# Side-chain replacements in a nanobody against a response regulator domain

The site posed a problem of mixed chemistry: a binder had to cover small hydrophobic patches, satisfy exposed backbone groups and accommodate acidic side chains interspersed with arginines. The target was a response regulatory domain-containing protein from Alphaproteobacteria, and the binder was a nanobody (VHH). Nothing here was measured; every structure and outcome was a computed prediction.

Target sequence: MPLRILVVEDEMTIALMIEDMLIQLGHEVVELAMRLPRAEELARQAAFDLALLDVNLDGRKSFPVADILSARGIPFVFATGYGASGLENGYSHCPVVTKPFMMEDLKTVIDSLPLPRA

Starting nanobody: EVQLVESGGGLVQPGGSLRLSCAASGFTIDYEYVIGWVRRAPGKGEELVARIRLFRGTTSYADSVKGRFTISADISKNTAYLQMNSLRVEDTAVYYCARLLGFSKRFTINADYWGQGTLVTVSS

Predicted complex (target, then binder):
Amino acid sequence: MPLRILVVEDEMTIALMIEDMLIQLGHEVVELAMRLPRAEELARQAAFDLALLDVNLDGRKSFPVADILSARGIPFVFATGYGASGLENGYSHCPVVTKPFMMEDLKTVIDSLPLPRA
Amino acid sequence: EVQLVESGGGLVQPGGSLRLSCAASGFTIDYEYVIGWVRRAPGKGEELVARIRLFRGTTSYADSVKGRFTISADISKNTAYLQMNSLRVEDTAVYYCARLLGFSKRFTINADYWGQGTLVTVSS
Repeated sequence: MPLRILVVEDEMTIALMIEDMLIQLGHEVVELAMRLPRAEELARQAAFDLALLDVNLDGRKSFPVADILSARGIPFVFATGYGASGLENGYSHCPVVTKPFMMEDLKTVIDSLPLPRA
Repeated sequence: EVQLVESGGGLVQPGGSLRLSCAASGFTIDYEYVIGWVRRAPGKGEELVARIRLFRGTTSYADSVKGRFTISADISKNTAYLQMNSLRVEDTAVYYCARLLGFSKRFTINADYWGQGTLVTVSS
């Protein structure tokens, strides 16, 4: 059941905390992106099962990454300070975890995703 | 433009040591990137021997080199290194620096940029 997860997060302290939470949940963070160009490269080419996307990434929105993941059929979750209501049109139905979140919040949202059985 | 330039290869006797360098340009070796060393020996396919992700300083190695090779990076010099100790004739290969597209527990080669390679010959 372990998932290979891409984390897209521009603050190192938050990225470390997210990785610790995901490992404790039995998952693997296979890559970290902190800036939009790298996140887009990984979204296009890397192998993983799920992405956790901070909506705000170094002063830019991560929606282009979500577009790439959607085209590849890879599930993702947005991390946002404003909940689903803070997402632009076209993204309002995407899974969301509201910052600040705890490990249980991550578990709940990940468990709710229509992921392929391992 | 992304470039990776290897150096430090050469001829060495069994039991000897070499340090390979991989100078990067066009990007910064930092938390977002995974750098690996891949070798190609005569008559054999490519083998990923070592990789490093600076996020937490995570490294991993092929079983064939564990305990003998050490990968590291110096962010201030934008350079990755492969310290090769206790070299064996079987380590003879062209060694390539590569920028990898992830750091999963599967020890596979998936790279978007490669260097030209540096030859390491281990012979008495």

Residues were numbered sequentially along each chain, not by an antibody scheme. In the starting model, CDR1 lay against target Met12 and the stretch from Ala33 to Arg38, while CDR2 covered the helix from Met12 to Asp20. CDR3 reached target Glu28, Val30 and the helix from Arg38 to Gln45. Each mutant was made from, and compared with, the current lead, initially this starting design.

## F103L

Replacing Phe103 in CDR3 with leucine gave a poorer predicted binder, and the starting design was kept. Phe103 had formed a main-chain hydrogen bond with the backbone of target Val30, whereas the mutant could not be placed reliably on the target. Leucine offers the same backbone groups, so that contact did not explain the loss.

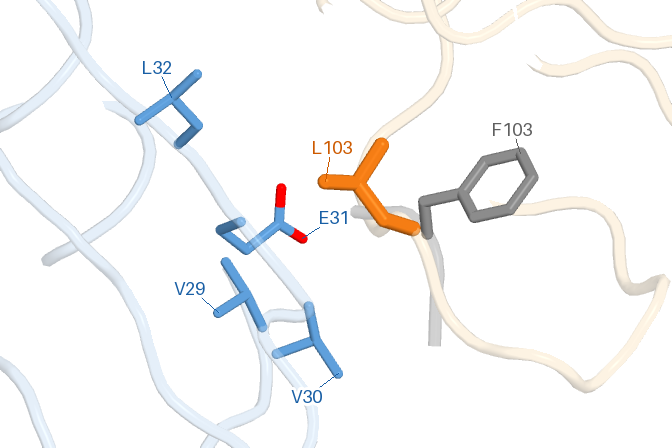
F103L beside target Val29, Val30, Glu31 and Leu32, with the old side chain in gray, the new one in orange and target residues in blue. Here and below, any dashes link polar atoms that lie close in one sampled model; only those that persist from model to model count as bonds in the text.

## Y31V and K105S

The mutant combining Y31V in CDR1 with K105S in CDR3 ranked better and became the current lead. Val31 rested against target Met12, as the tyrosine had. Ser105 kept the hydrogen bond from its backbone to target Glu28 and exchanged the lysine's packing for a side-chain hydrogen bond to that residue. Elsewhere, binder Arg106 settled against target Arg4, and binder Arg53 lost its bond to the backbone of target Val29. A hydroxyl suits a carboxylate partner and may have helped, but neither replacement was tried alone.

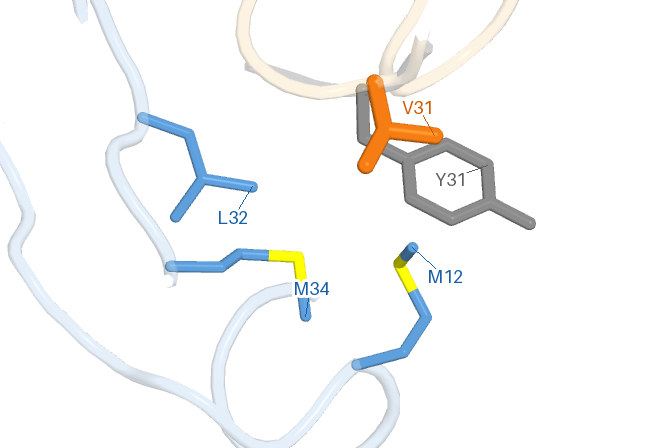
Y31V with target Met12, Leu32 and Met34.

## S104R

S104R, in CDR3, was predicted to be strongly deleterious and was dropped. Ser104 had only grazed target Arg4, Glu28 and Val30, and the arginine mutant yielded no dependable model of the complex. A long, positive side chain may have been crowded here or repelled by target Arg4, despite the nearby glutamate.

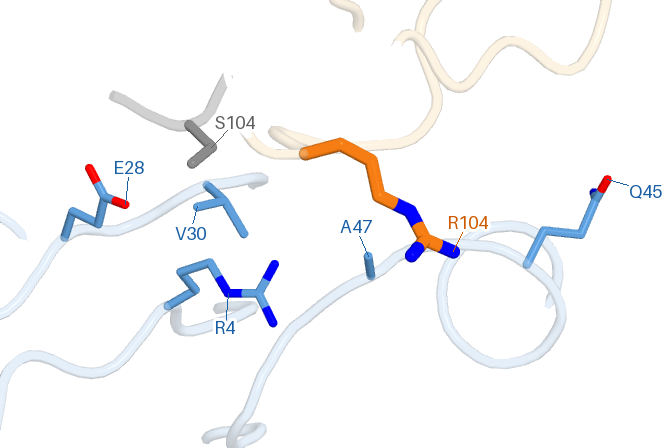
S104R laid onto the earlier design's pose, with target Arg4, Glu28, Val30, Gln45 and Ala47.

## L101R and R106G

Together, the CDR3 replacements L101R and R106G had a large negative predicted effect, leaving the current lead unchanged. Leu101 had lain against target Gln45 and Ala46, and Arg106 against target Arg4 despite their like charges. No convincing binding mode emerged for the mutant. Losing the leucine's nonpolar contact or loosening the loop with glycine could each have been responsible.

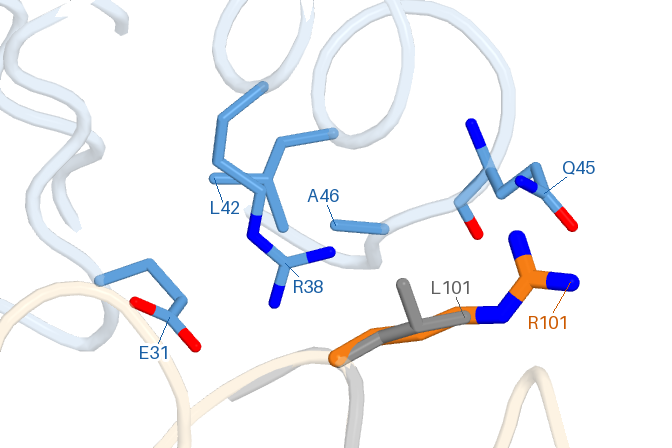
L101R superimposed on the earlier design's pose, with target Glu31, Arg38, Leu42, Gln45 and Ala46.

## Y33H

With Y33H in CDR1, the modelled interaction got much weaker, so tyrosine stayed. Tyr33 had packed against target Arg38, which histidine only brushed. The neighbouring binder residue Glu32 also lost its contact with target Ala33 and the hydrogen bond from its backbone to Arg38, although binder Arg53 regained its bond to target Val29. The larger ring probably helped hold Arg38 where CDR1 could engage it.

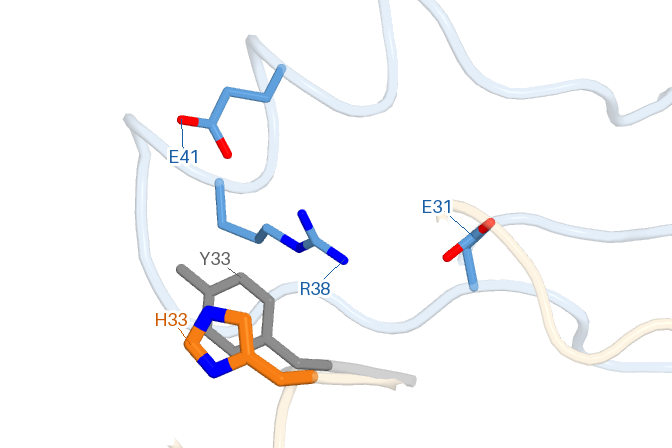
Y33H with target Glu31, Arg38 and Glu41.

## E32D

Shortening Glu32 in CDR1 to aspartate produced a far poorer predicted binder, which was not retained. The glutamate had touched target Ala33, Met34 and Arg38, formed a salt bridge with Arg35, and hydrogen-bonded to the backbones of Met34 and Arg35. Aspartate preserved the packing, the salt bridge and the Met34 bond, but lost the bond to the Arg35 backbone and that from its own backbone to Arg38. Binder Val31 gained contact with target Met34, while binder Arg106 no longer packed against target Arg4. Since the charge was unchanged, the likely problem was reach.

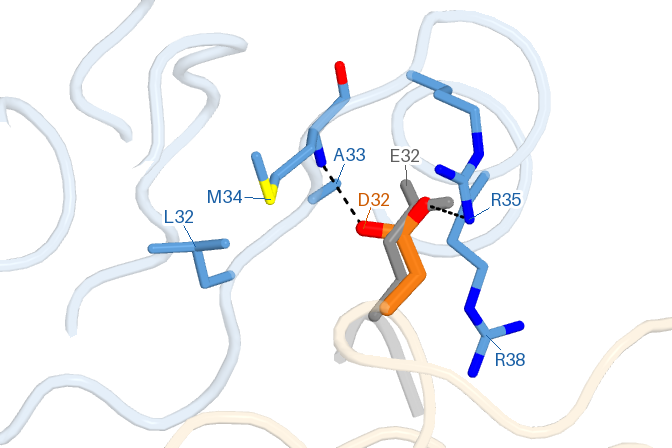
E32D with target Leu32, Ala33, Met34, Arg35 and Arg38.

## L54F

L54F, in CDR2, was predicted to be neutral and was not carried forward. Neither leucine nor phenylalanine made lasting contact with the target, which probably explained why the extra bulk mattered so little.

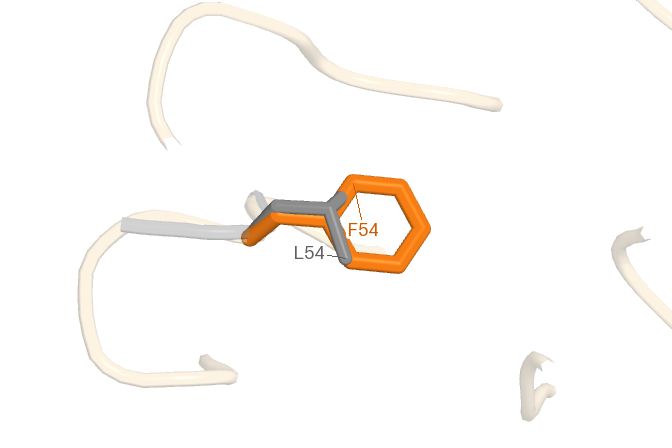
L54F, with no target residue close enough to be drawn.

## S104D

The predicted effect of S104D in CDR3 was positive, and this mutant became the current lead. Where serine had made only glancing contacts, aspartate packed against target Val30, and binder Arg53 recovered its hydrogen bond to the backbone of target Val29. A negative charge near target Arg4 would fit both this gain and the loss with arginine, although this model showed no salt bridge between them.

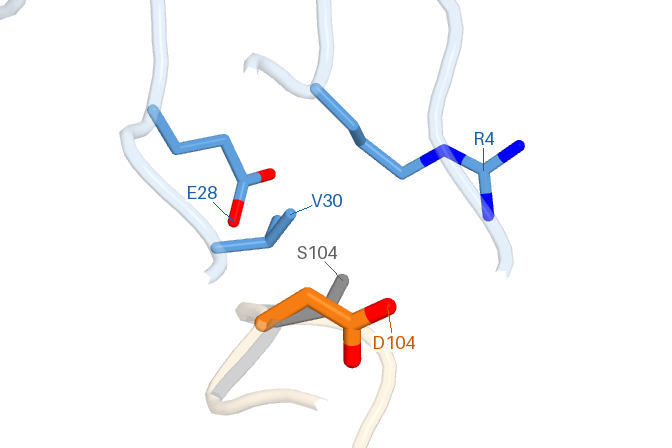
S104D with target Arg4, Glu28 and Val30.

## E32W

The E32W mutant ranked far worse and was discarded. Glu32 had been tied to the charge of target Arg35 and the backbones of Met34 and Arg35; with tryptophan, the nanobody's position became uncertain. A bulky, neutral indole cannot reproduce a carboxylate's bonds, and it may also have been too large for the space.

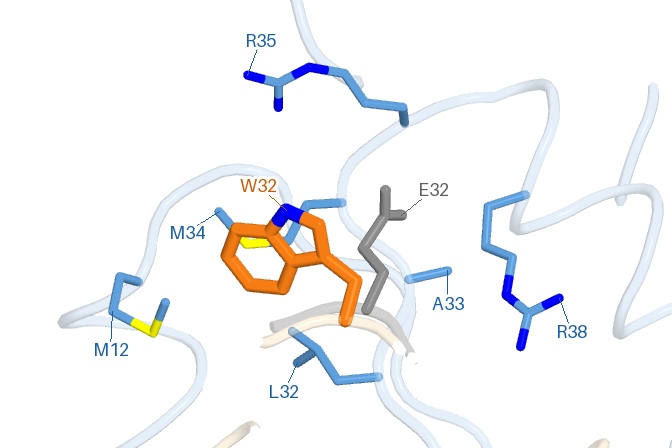
E32W with target Met12, Leu32, Ala33, Met34, Arg35 and Arg38.

## E32D in the S104D background

Made on the lead that now carried Asp104, E32D again left the modelled interaction much weaker, and glutamate was kept. This time the bond from the residue's backbone to target Arg38 survived, along with the salt bridge, and binder Val31 again reached target Met34. Packing against target Arg35 and the hydrogen bond to its backbone were lost. That bond was missing from both aspartate mutants, making it the most plausible reason for needing the longer side chain.

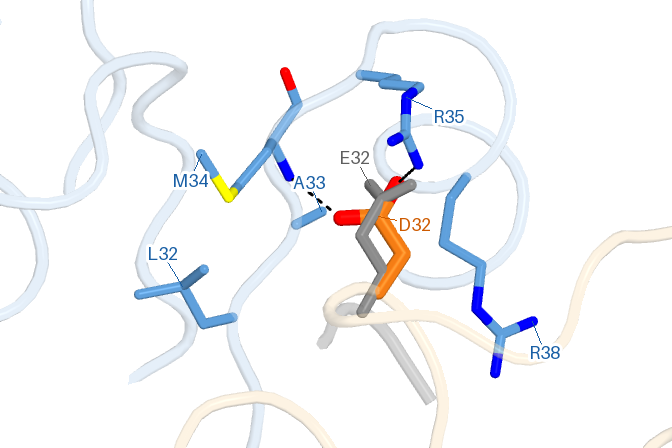
E32D beside target Leu32 through Arg35 and Arg38.

## Y33V

Valine in place of Tyr33 was predicted to be highly deleterious, and the current lead stood. The ring's contact with target Arg38 disappeared, and valine found no stable partner. Binder Glu32 lost the hydrogen bond from its backbone to Arg38, as it had with Y33H, and a new bond from the backbone of binder Gly102 to target Glu31 did not compensate. Both mutants suggested that tyrosine supported its neighbour's contacts as well as its own.

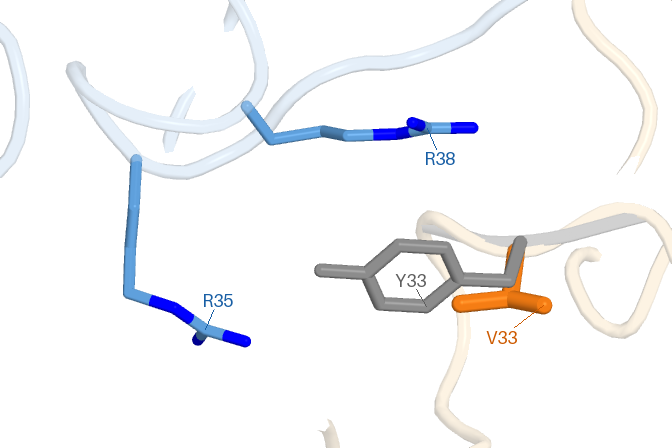
Y33V with target Arg35 and Arg38.

## F103R

F103R made the nanobody a much poorer predicted binder and was set aside. The main-chain pairing with target Val30 gave way to a salt bridge with target Glu28 and bonds from the Arg103 backbone to target Arg4 and Ala47. Binder Arg53 and Gly102 gained contacts too. However, the backbones of binder Leu100 and Ser105 lost their bonds to target Arg38 and Glu28, respectively, and binder Asp104 left Val30. CDR3 appeared to have shifted. Taken with F103L, this suggested that phenylalanine helped shape or seat the loop.

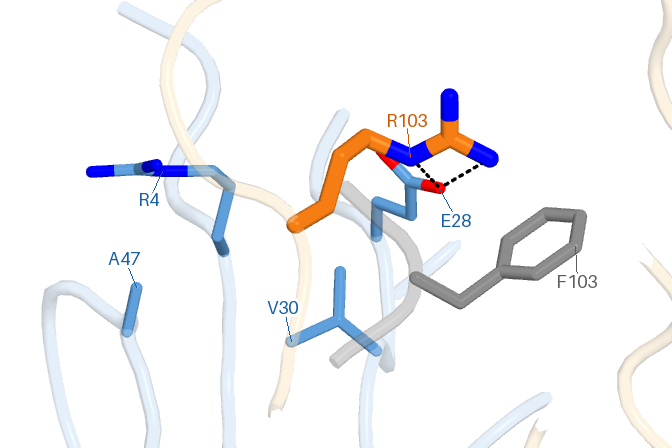
F103R with the old binder laid onto the new pose, showing target Arg4, Glu28, Val30 and Ala47.

## V34S

V34S, in CDR1, was predicted to be beneficial, and the mutant took over as the current lead. Valine had scarcely reached target Glu31, whereas serine hydrogen-bonded to it through both side chain and backbone. Binder Arg53 traded its bond to target Val29 for a salt bridge with Glu31, and binder Asp104 traded its contact with target Val30 for a salt bridge with Arg4. A small hydrogen-bond donor probably suited the Glu31 carboxylate better than a branched hydrocarbon did.

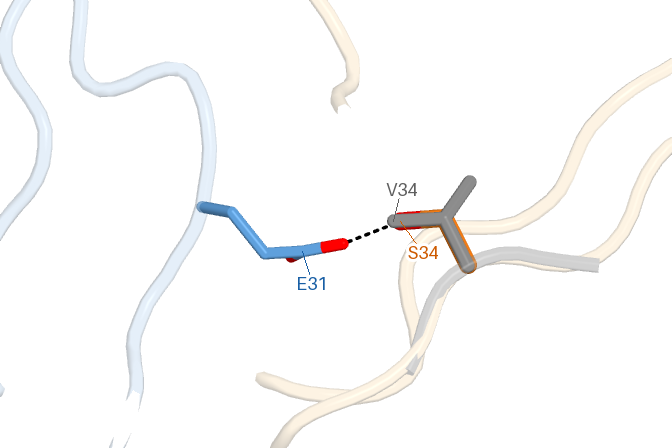
V34S with target Glu31.

## N110D

For N110D in CDR3, the predicted effect was strongly negative, and asparagine remained. Asn110 had only skimmed target Gln45, Ala46 and Ala47, yet the mutant had no well-defined placement on the target. Such light contacts did not account for so large a loss, though an unpartnered negative charge may have been costly there.

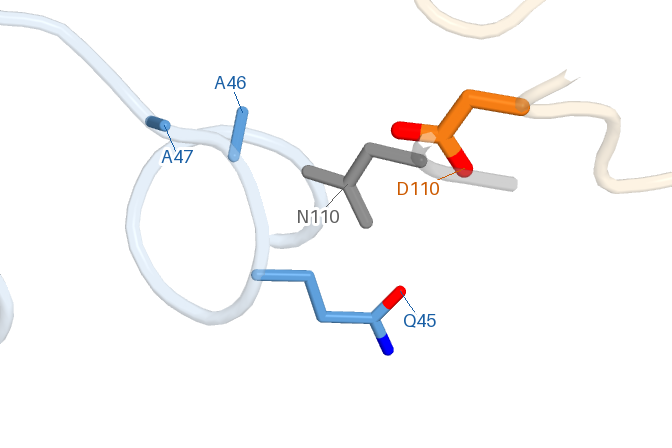
N110D with target Gln45, Ala46 and Ala47.

## E32Y and Y33Q

The CDR1 double mutant carrying E32Y and Y33Q ranked far worse and was not adopted. It removed both the carboxylate that had engaged target Met34 and Arg35 and the ring that had lain against Arg38, and no trustworthy complex was obtained. The replacements' shares could not be separated, but single changes at either position had already been damaging in the predictions.

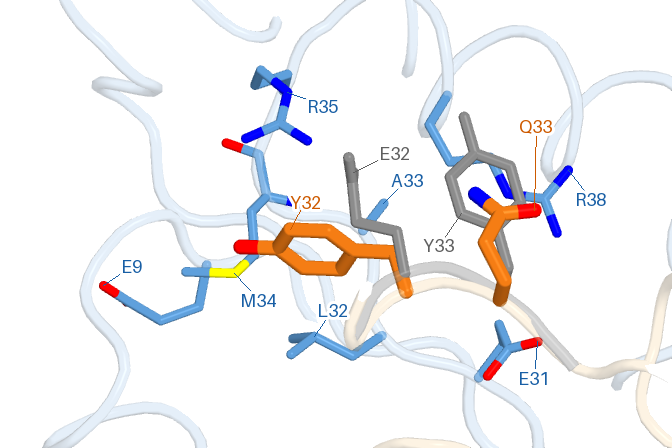
E32Y and Y33Q laid onto the earlier design's pose, with target Glu9, Glu31 through Arg35, and Arg38.

## The resulting design

The best design overall carried Y31V, V34S, S104D and K105S. It ranked far better than the starting nanobody, and its interface was predicted with confidence.

Final nanobody: EVQLVESGGGLVQPGGSLRLSCAASGFTIDVEYSIGWVRRAPGKGEELVARIRLFRGTTSYADSVKGRFTISADISKNTAYLQMNSLRVEDTAVYYCARLLGFDSRFTINADYWGQGTLVTVSS

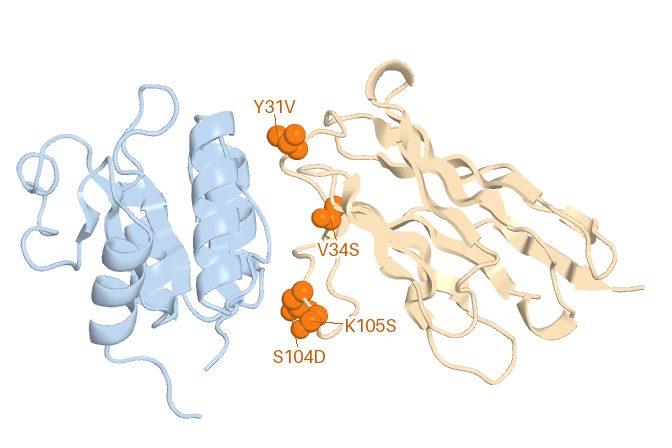
The whole final complex, with the target in pale blue, the binder in pale orange and the side chains that differ from the start as orange spheres.

## What the predictions favored

In CDR1, the predictions favored glutamate at position 32, long enough to reach the backbone of target Arg35, and tyrosine at 33 against target Arg38. Serine at 34 suited target Glu31. Serine at CDR3 position 105 met target Glu28 in a similar way, though it was favored only as a pair with valine at 31. CDR3 also did best with phenylalanine at 103, its backbone paired with target Val30, and aspartate at 104, near target Arg4.

Other parts of the modelled interface were never varied. Binder Phe55 covered the patch around target Met12, Leu16 and Leu32. Salt bridges joined binder Asp30 to target Arg35, Arg53 to Glu19 and Glu31, Arg56 to Asp20, Arg99 to Glu41, and Asp112 to Arg38.

The predictions disfavored a shorter or aromatic residue at binder position 32, smaller residues at 33, leucine or arginine at 103, arginine at 104, aspartate at 110, and L101R combined with R106G. Overall, they favored keeping Glu32, Tyr33 and Phe103 while placing small, complementary polar side chains beside the target's charged groups.